# Fitting a helical minibinder to a Ferrimonas signal transduction protein

The binder covers a mostly helical surface of a putative signal transduction protein from Ferrimonas balearica, where leucines and a tryptophan lie among polar and charged side chains. All structures and binding effects here come from computation, and none has been checked by experiment.

Target sequence: MDIEQLFSSETRLLSLNRVVQQLLSEFACADPDLLRIARILCQDQALSAKVLRLANSAHFAGARQMDSVKDAAILLGLDNLKMLVICSAVQQRYSHVPHMDLPRFWRQNLSCAHMAEALARESGQDPARARIGGLLHSIGQLFIHQQLPKQAQQIVARTAQGQVRAQVERELLGFDYGEVGAELARRWQFPEELVILTQHHIRPLLAPEPYRGLATVVGLARWRIDHDPQAPLLEWPNEELASLGLQPQHLQSLRTEPQTA

Starting binder, 80 residues: MDPAREFVREIRERFRGAKDPDEREAVFFDNFFDLLFLISLRLSDPEKREQAARLIRLAARNYDKPEEYLEEFAELLERA

A model of the two together, with the target as the first chain:
Amino acid sequence: MDIEQLFSSETRLLSLNRVVQQLLSEFACADPDLLRIARILCQDQALSAKVLRLANSAHFAGARQMDSVKDAAILLGLDNLKMLVICSAVQQRYSHVPHMDLPRFWRQNLSCAHMAEALARESGQDPARARIGGLLHSIGQLFIHQQLPKQAQQIVARTAQGQVRAQVERELLGFDYGEVGAELARRWQFPEELVILTQHHIRPLLAPEPYRGLATVVGLARWRIDHDPQAPLLEWPNEELASLGLQPQHLQSLRTEPQTA
Amino acid sequence: MDPAREFVREIRERFRGAKDPDEREAVFFDNFFDLLFLISLRLSDPEKREQAARLIRLAARNYDKPEEYLEEFAELLERA
Repeated sequence: MDIEQLFSSETRLLSLNRVVQQLLSEFACADPDLLRIARILCQDQALSAKVLRLANSAHFAGARQMDSVKDAAILLGLDNLKMLVICSAVQQRYSHVPHMDLPRFWRQNLSCAHMAEALARESGQDPARARIGGLLHSIGQLFIHQQLPKQAQQIVARTAQGQVRAQVERELLGFDYGEVGAELARRWQFPEELVILTQHHIRPLLAPEPYRGLATVVGLARWRIDHDPQAPLLEWPNEELASLGLQPQHLQSLRTEPQTA
Repeated sequence: MDPAREFVREIRERFRGAKDPDEREAVFFDNFFDLLFLISLRLSDPEKREQAARLIRLAARNYDKPEEYLEEFAELLERA
């Protein structure tokens, strides 16, 4: 299967609501106009309310509340608006994903975000960027499940038997969720670092500089989610650890996923 | 009331309205991007950001009883 076939349909663009499509188009302009973006946001009551709420929540106590989407957009700035719109689109579009335990998926990504942030602090990488990368690195899995539900069922079954998900994906599809996530991130105009870390977190030492350190942090966090450090015969990611000046103890000390009740 | 605290209060109310554990978990994760953005937008101190992120992770691990952690999260934001 060709990854371009997965992305070659106008159907994906038609599945986004009209306001989101307009916003993504404006973000893609060479010189995005924040005031035009604010005007487009006003056409969607839910996005407008979210923008106002976040801007007011970020805006310190004692100041008057903003009731203008334009003023709130100015406070948040273009980069934060882009990320907010992208995250809202992901939440909206992936509210039902075939063959995926969605709460568990996001719980694992939240744990990955925590672990990436902690490793970043120990290795001189940006903790905030590592956190966001840890949260979003696996969005390609959501898209694979949505577009290829039959293959996703096979992927889940083989992964449940202990096979490495990315390898199963390459065997069944010819590509993995990292490549899919990178293409999503690129099409949605994510910052370049998020595109690169999404693409390379599975094999982070192949990432180009200056992004290799950040991709390695996310890759180590993902590894820690997938492995019990107390399991026998564990093969440590020693090259990745060494590239950041870390030791296996740094991975062993990270808190594991919450125990399910 | 601090708008950040009101935001967290709204999430807690949706939690309490959820009918089963799966719905409770979905309500939390529908809002977690917003919580992470709020950390980035409101807090500049790296140690406070870590504390806030830890509280979100604890709430997620204890999604059947997240209220204590969400309240502490709101208090942390109020002091920022």

The binder's second helix makes most of the initial contacts, flanked by helices 1 and 3. Mutations always refer to the binder, and each variant is compared with the template, the best design up to that point.

## The ends of helix 2

With E25D+L41T+R42I, predicted affinity falls. In the template, E25 rests against target P103, L41 against target A58 and L76, and R42 hydrogen-bonds to the backbone of target S57. The variant cannot be placed reliably. A shorter side chain at 41 and the loss of a hydrogen-bond donor at 42 are plausible causes, but their effects cannot be separated.

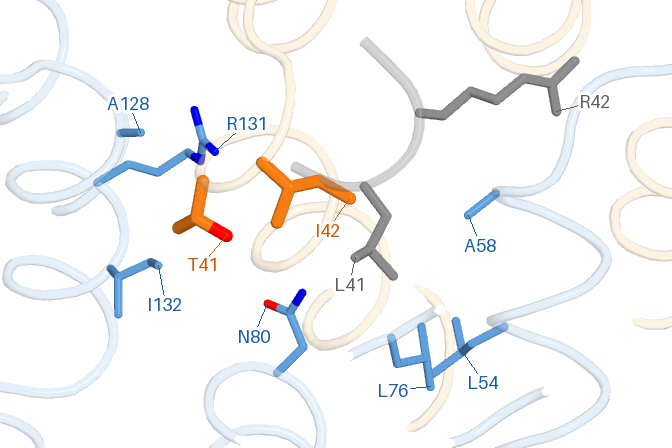
L41T and R42I, overlaid on the earlier pose near target A58 and L76, with old side chains gray, new ones orange and target residues blue. Here and below, any dashes link polar atoms that lie close in one sampled model; the text goes by what most predictions agree on, which may be fewer bonds.

## Helix 3 and the flanks

A53Y raises predicted affinity sharply. The helix 3 alanine has no consistent partner, whereas tyrosine lies against target R131 and hydrogen-bonds to it. A large ring with a polar tip probably suits this site because it can span the gap and still meet a charged surface. This variant becomes the template.

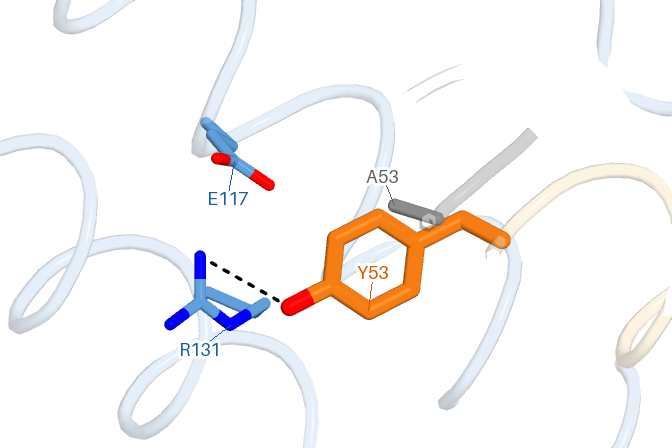
A53Y beside target E117 and R131.

Predicted affinity drops steeply with M1Y+A4T+A60T. Beforehand, M1 and A4 only graze target A61 and S57, while A60 sits against target R107. The variant yields no dependable pose, and these modest contacts do not reveal which mutation is responsible.

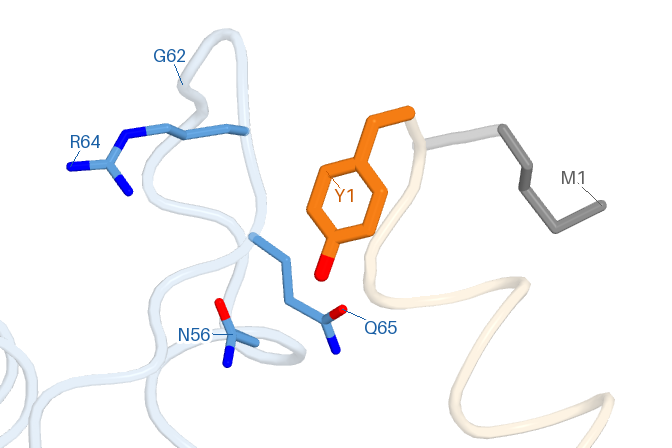
M1Y near target N56, G62, R64 and Q65.

L58F lowers predicted affinity. Leucine on helix 3 touches P258 and T260 in the target's C-terminal tail, while phenylalanine meets A261 instead. Binder R54 also loses its hydrogen bond to the backbone of target Q259. The ring may fit this stretch less well, so leucine stays.

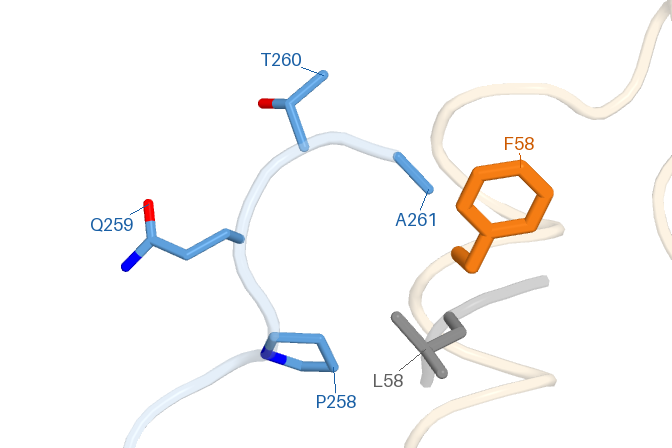
L58F alongside target P258 through A261.

For A4T+F32I, predicted affinity also falls. Position 4 brushes target S57 either way. On helix 2, F32 reaches target W106, L110 and L135, but isoleucine retains only L110. Lost hydrophobic coverage is the likelier explanation, though F32I is not tested alone.

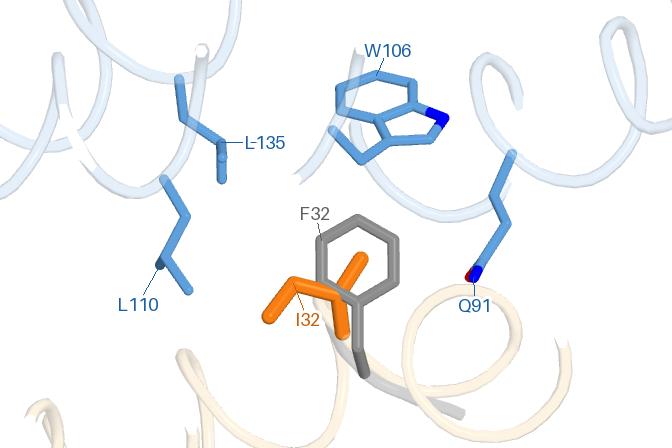
F32I near target W106, L110 and L135.

E50D+R57K brings a rise in predicted affinity. On helix 3, aspartate keeps the glutamate's hydrogen bond to target H114 and adds a salt bridge to target R121. Lysine gives up the arginine's bond to the backbone of target R255, but hydrogen-bonds to H114 and touches target S111. Nearby, binder R49 gains a salt bridge with target E117. The shorter side chains may fit this polar patch better, and both are carried forward.

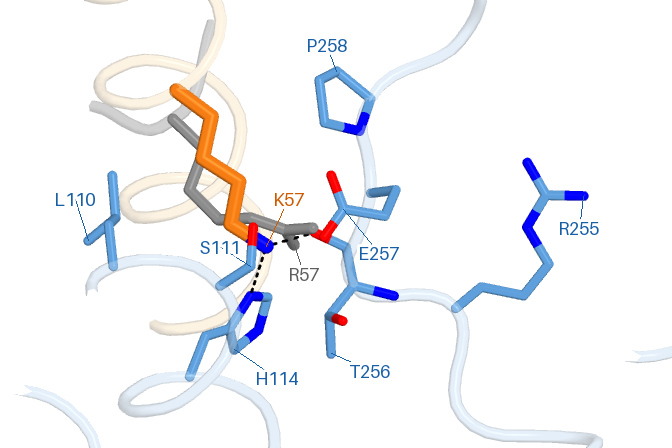
R57K among target L110, S111, H114 and P258.

## The middle of helix 2 and the adjoining polar patch

Predicted affinity rises again with F29L. Phenylalanine contacts target P103 and W106, whereas leucine contacts P103 and L102, and the backbone hydrogen bond to target Q91 persists. A branched aliphatic side chain may settle into this nonpolar corner more easily than a rigid ring. L29 joins the template.

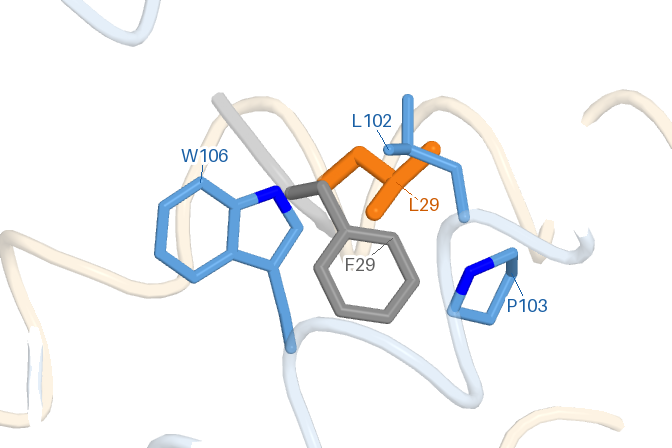
F29L beside target L102, P103 and W106.

F37M leaves predicted affinity essentially unchanged. Both side chains reach target L54 and M83, but methionine trades target L84 and C87 for N80, to which binder S40 now hydrogen-bonds. The site appears to accept either large hydrophobic residue, and the template keeps F37.

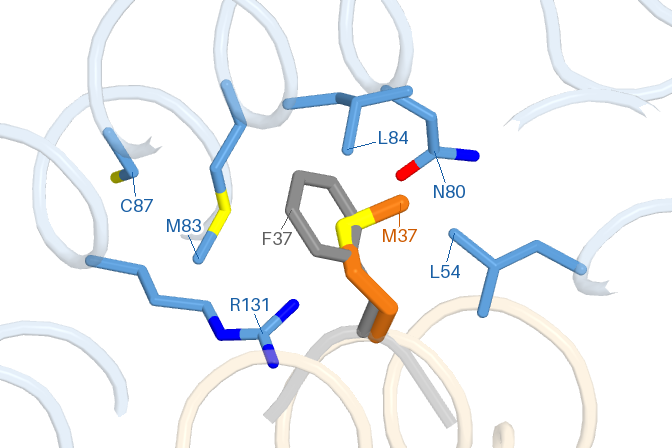
F37M among target L54, N80, M83, L84 and C87.

S40V+A60F likewise makes little difference to predicted affinity. Valine replaces the serine's hydrogen bond to target R131 with a nonpolar contact. Despite its size, phenylalanine at 60 only skims target R107, which alanine sits against. Neither mutation is adopted here.

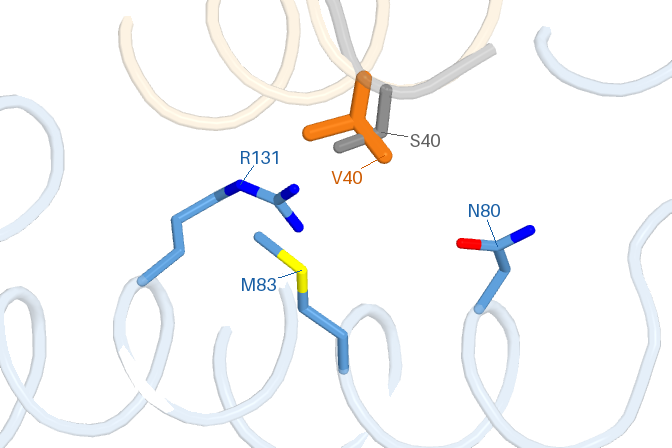
S40V near target N80, M83 and R131.

With R49Y+D50S, predicted affinity falls sharply. In the template, R49 pairs with target E117, although it also lies near the positive R121 and R131, and D50 engages target H114 and R121. The variant has no reliable pose. Removing both charges probably dismantles a complementary network, but the share of each is unknown.

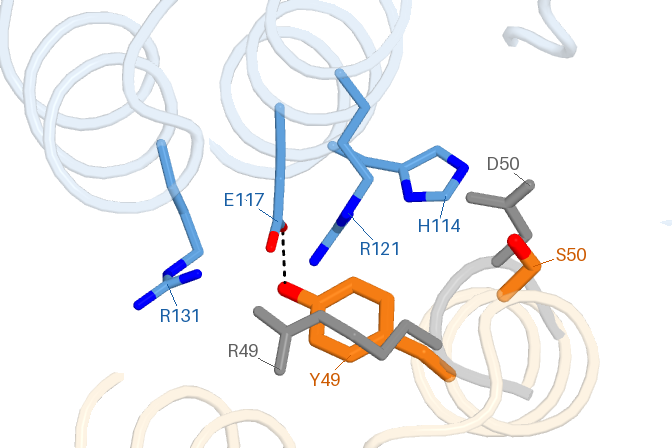
R49Y and D50S facing target H114, E117, R121 and R131.

F33I+S40V+R54N raises predicted affinity. Isoleucine keeps target C87 and Q91 but releases W106 and L135, and binder F28 gains contact with W106. Valine again leans on target R131. Asparagine stays beside target P258 while removing a positive charge near target R255. Repacking and reduced repulsion could both contribute, although no single mutation can be credited. All three enter the template.

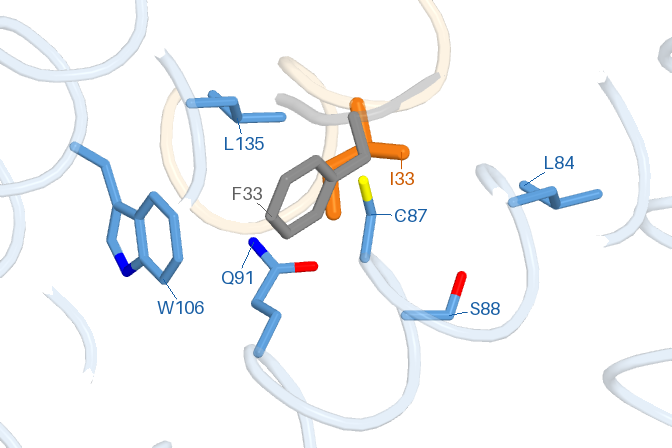
F33I near target C87, Q91, W106 and L135.

## The hydrophobic face and its borders

F28T+L38F+L41Y causes a large fall in predicted affinity. F28 covers target W106, R107 and L110, whereas threonine makes no lasting contact. At 38, phenylalanine adds target R53 and S57 to the leucine's contact with target L54. At 41, tyrosine loses L54 but hydrogen-bonds to target N80. Losing the ring at 28 may outweigh these additions, or the bulkier residues may themselves fit poorly.

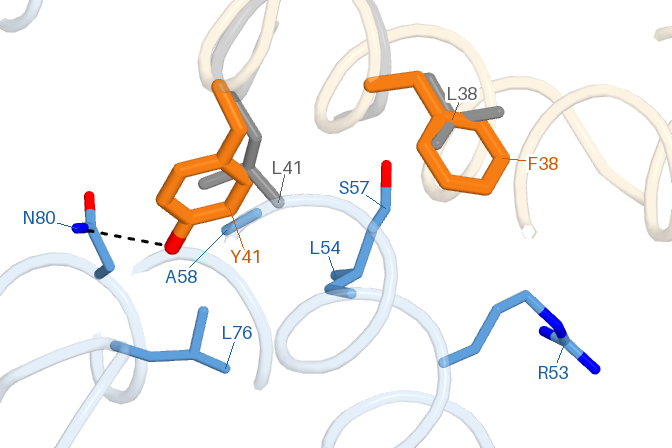
L41Y and L38F near target L54, S57, L76 and N80.

Predicted affinity holds about level with F7M+E25Q. On helix 1, methionine keeps target R53 but loses target L54. Glutamine still meets target P103, shedding both a salt bridge to target R107 and an unfavorable approach to the acidic target D101. Those electrostatic effects may cancel, and the template stands.

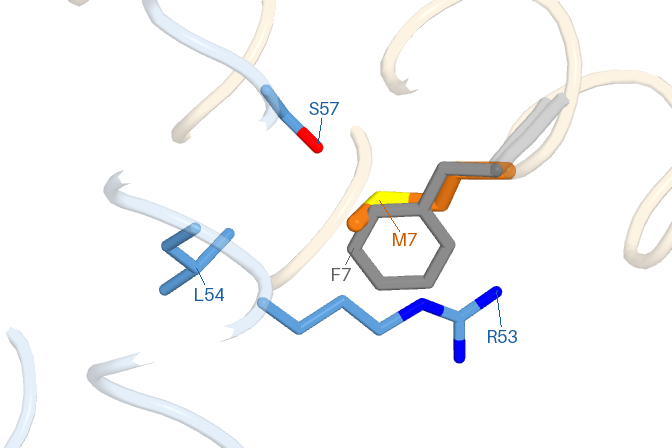
F7M beside target R53, L54 and S57.

F32W+F37M+R61D produces no clear change in predicted affinity. Tryptophan extends the phenylalanine's contact with target W106 to C87, L110 and L135, and hydrogen-bonds to target Q91. Methionine exchanges target M83 for N80. Aspartate in the loop removes a positive charge near target R107 but scarcely reaches that residue. The contacts do not explain why these apparent gains bring no benefit, and the mutations are not kept.

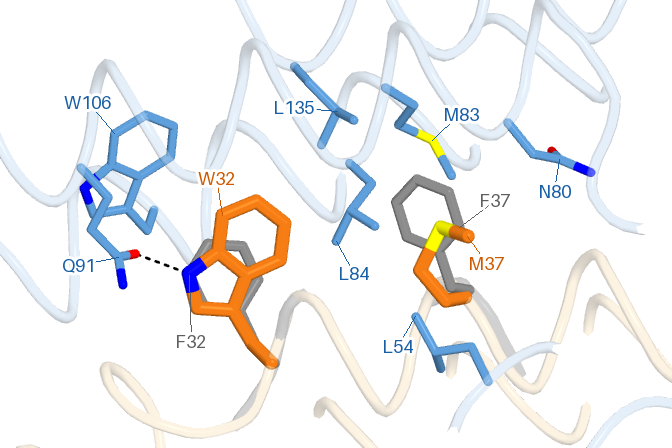
F37M and F32W with target L54, M83, Q91, W106 and L135.

## The complete interface

The best design carries F29L, F33I, S40V, E50D, R54N, A53Y and R57K. Its modeled interface is confident, and its predicted affinity is far above that of the starting binder.

Final binder: MDPAREFVREIRERFRGAKDPDEREAVFLDNFIDLLFLIVLRLSDPEKRDQAYNLIKLAARNYDKPEEYLEEFAELLERA

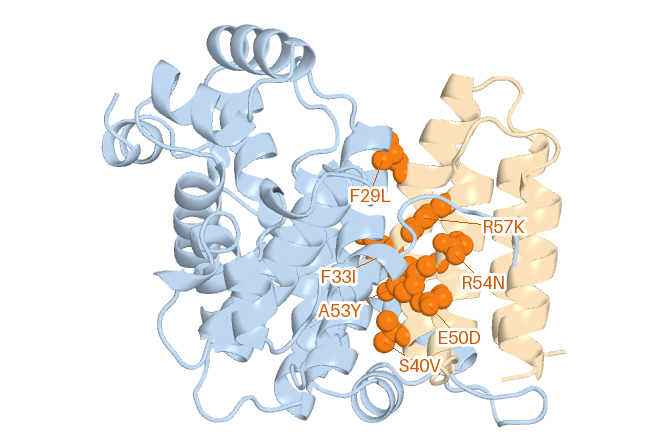
The final complex, with the target pale blue, the binder pale orange and side chains that differ from the start as orange spheres.

The predictions favor a hydrophobic helix 2: aromatic rings at 28 and 32 against target W106, leucine at 29 beside target L102 and P103, and phenylalanine or methionine at 37 near target L54. The best design also has isoleucine at 33, valine at 40 and leucines at 38 and 41.

On helix 3, they favor tyrosine at 53, the largest gain from a single mutation, which in the final model touches target L110 and H114 and hydrogen-bonds to E117. Around it, R49, D50 and K57 supply charged partners for target E117 and H114, and leucine at 58 meets target P258.

The models argue against a phenylalanine at 58 and, on the evidence of combined mutations, against stripping the charges from 49 and 50 together, removing the rings at 28 or 32, or replacing L41. Extra contacts alone do not reliably raise predicted affinity on this surface.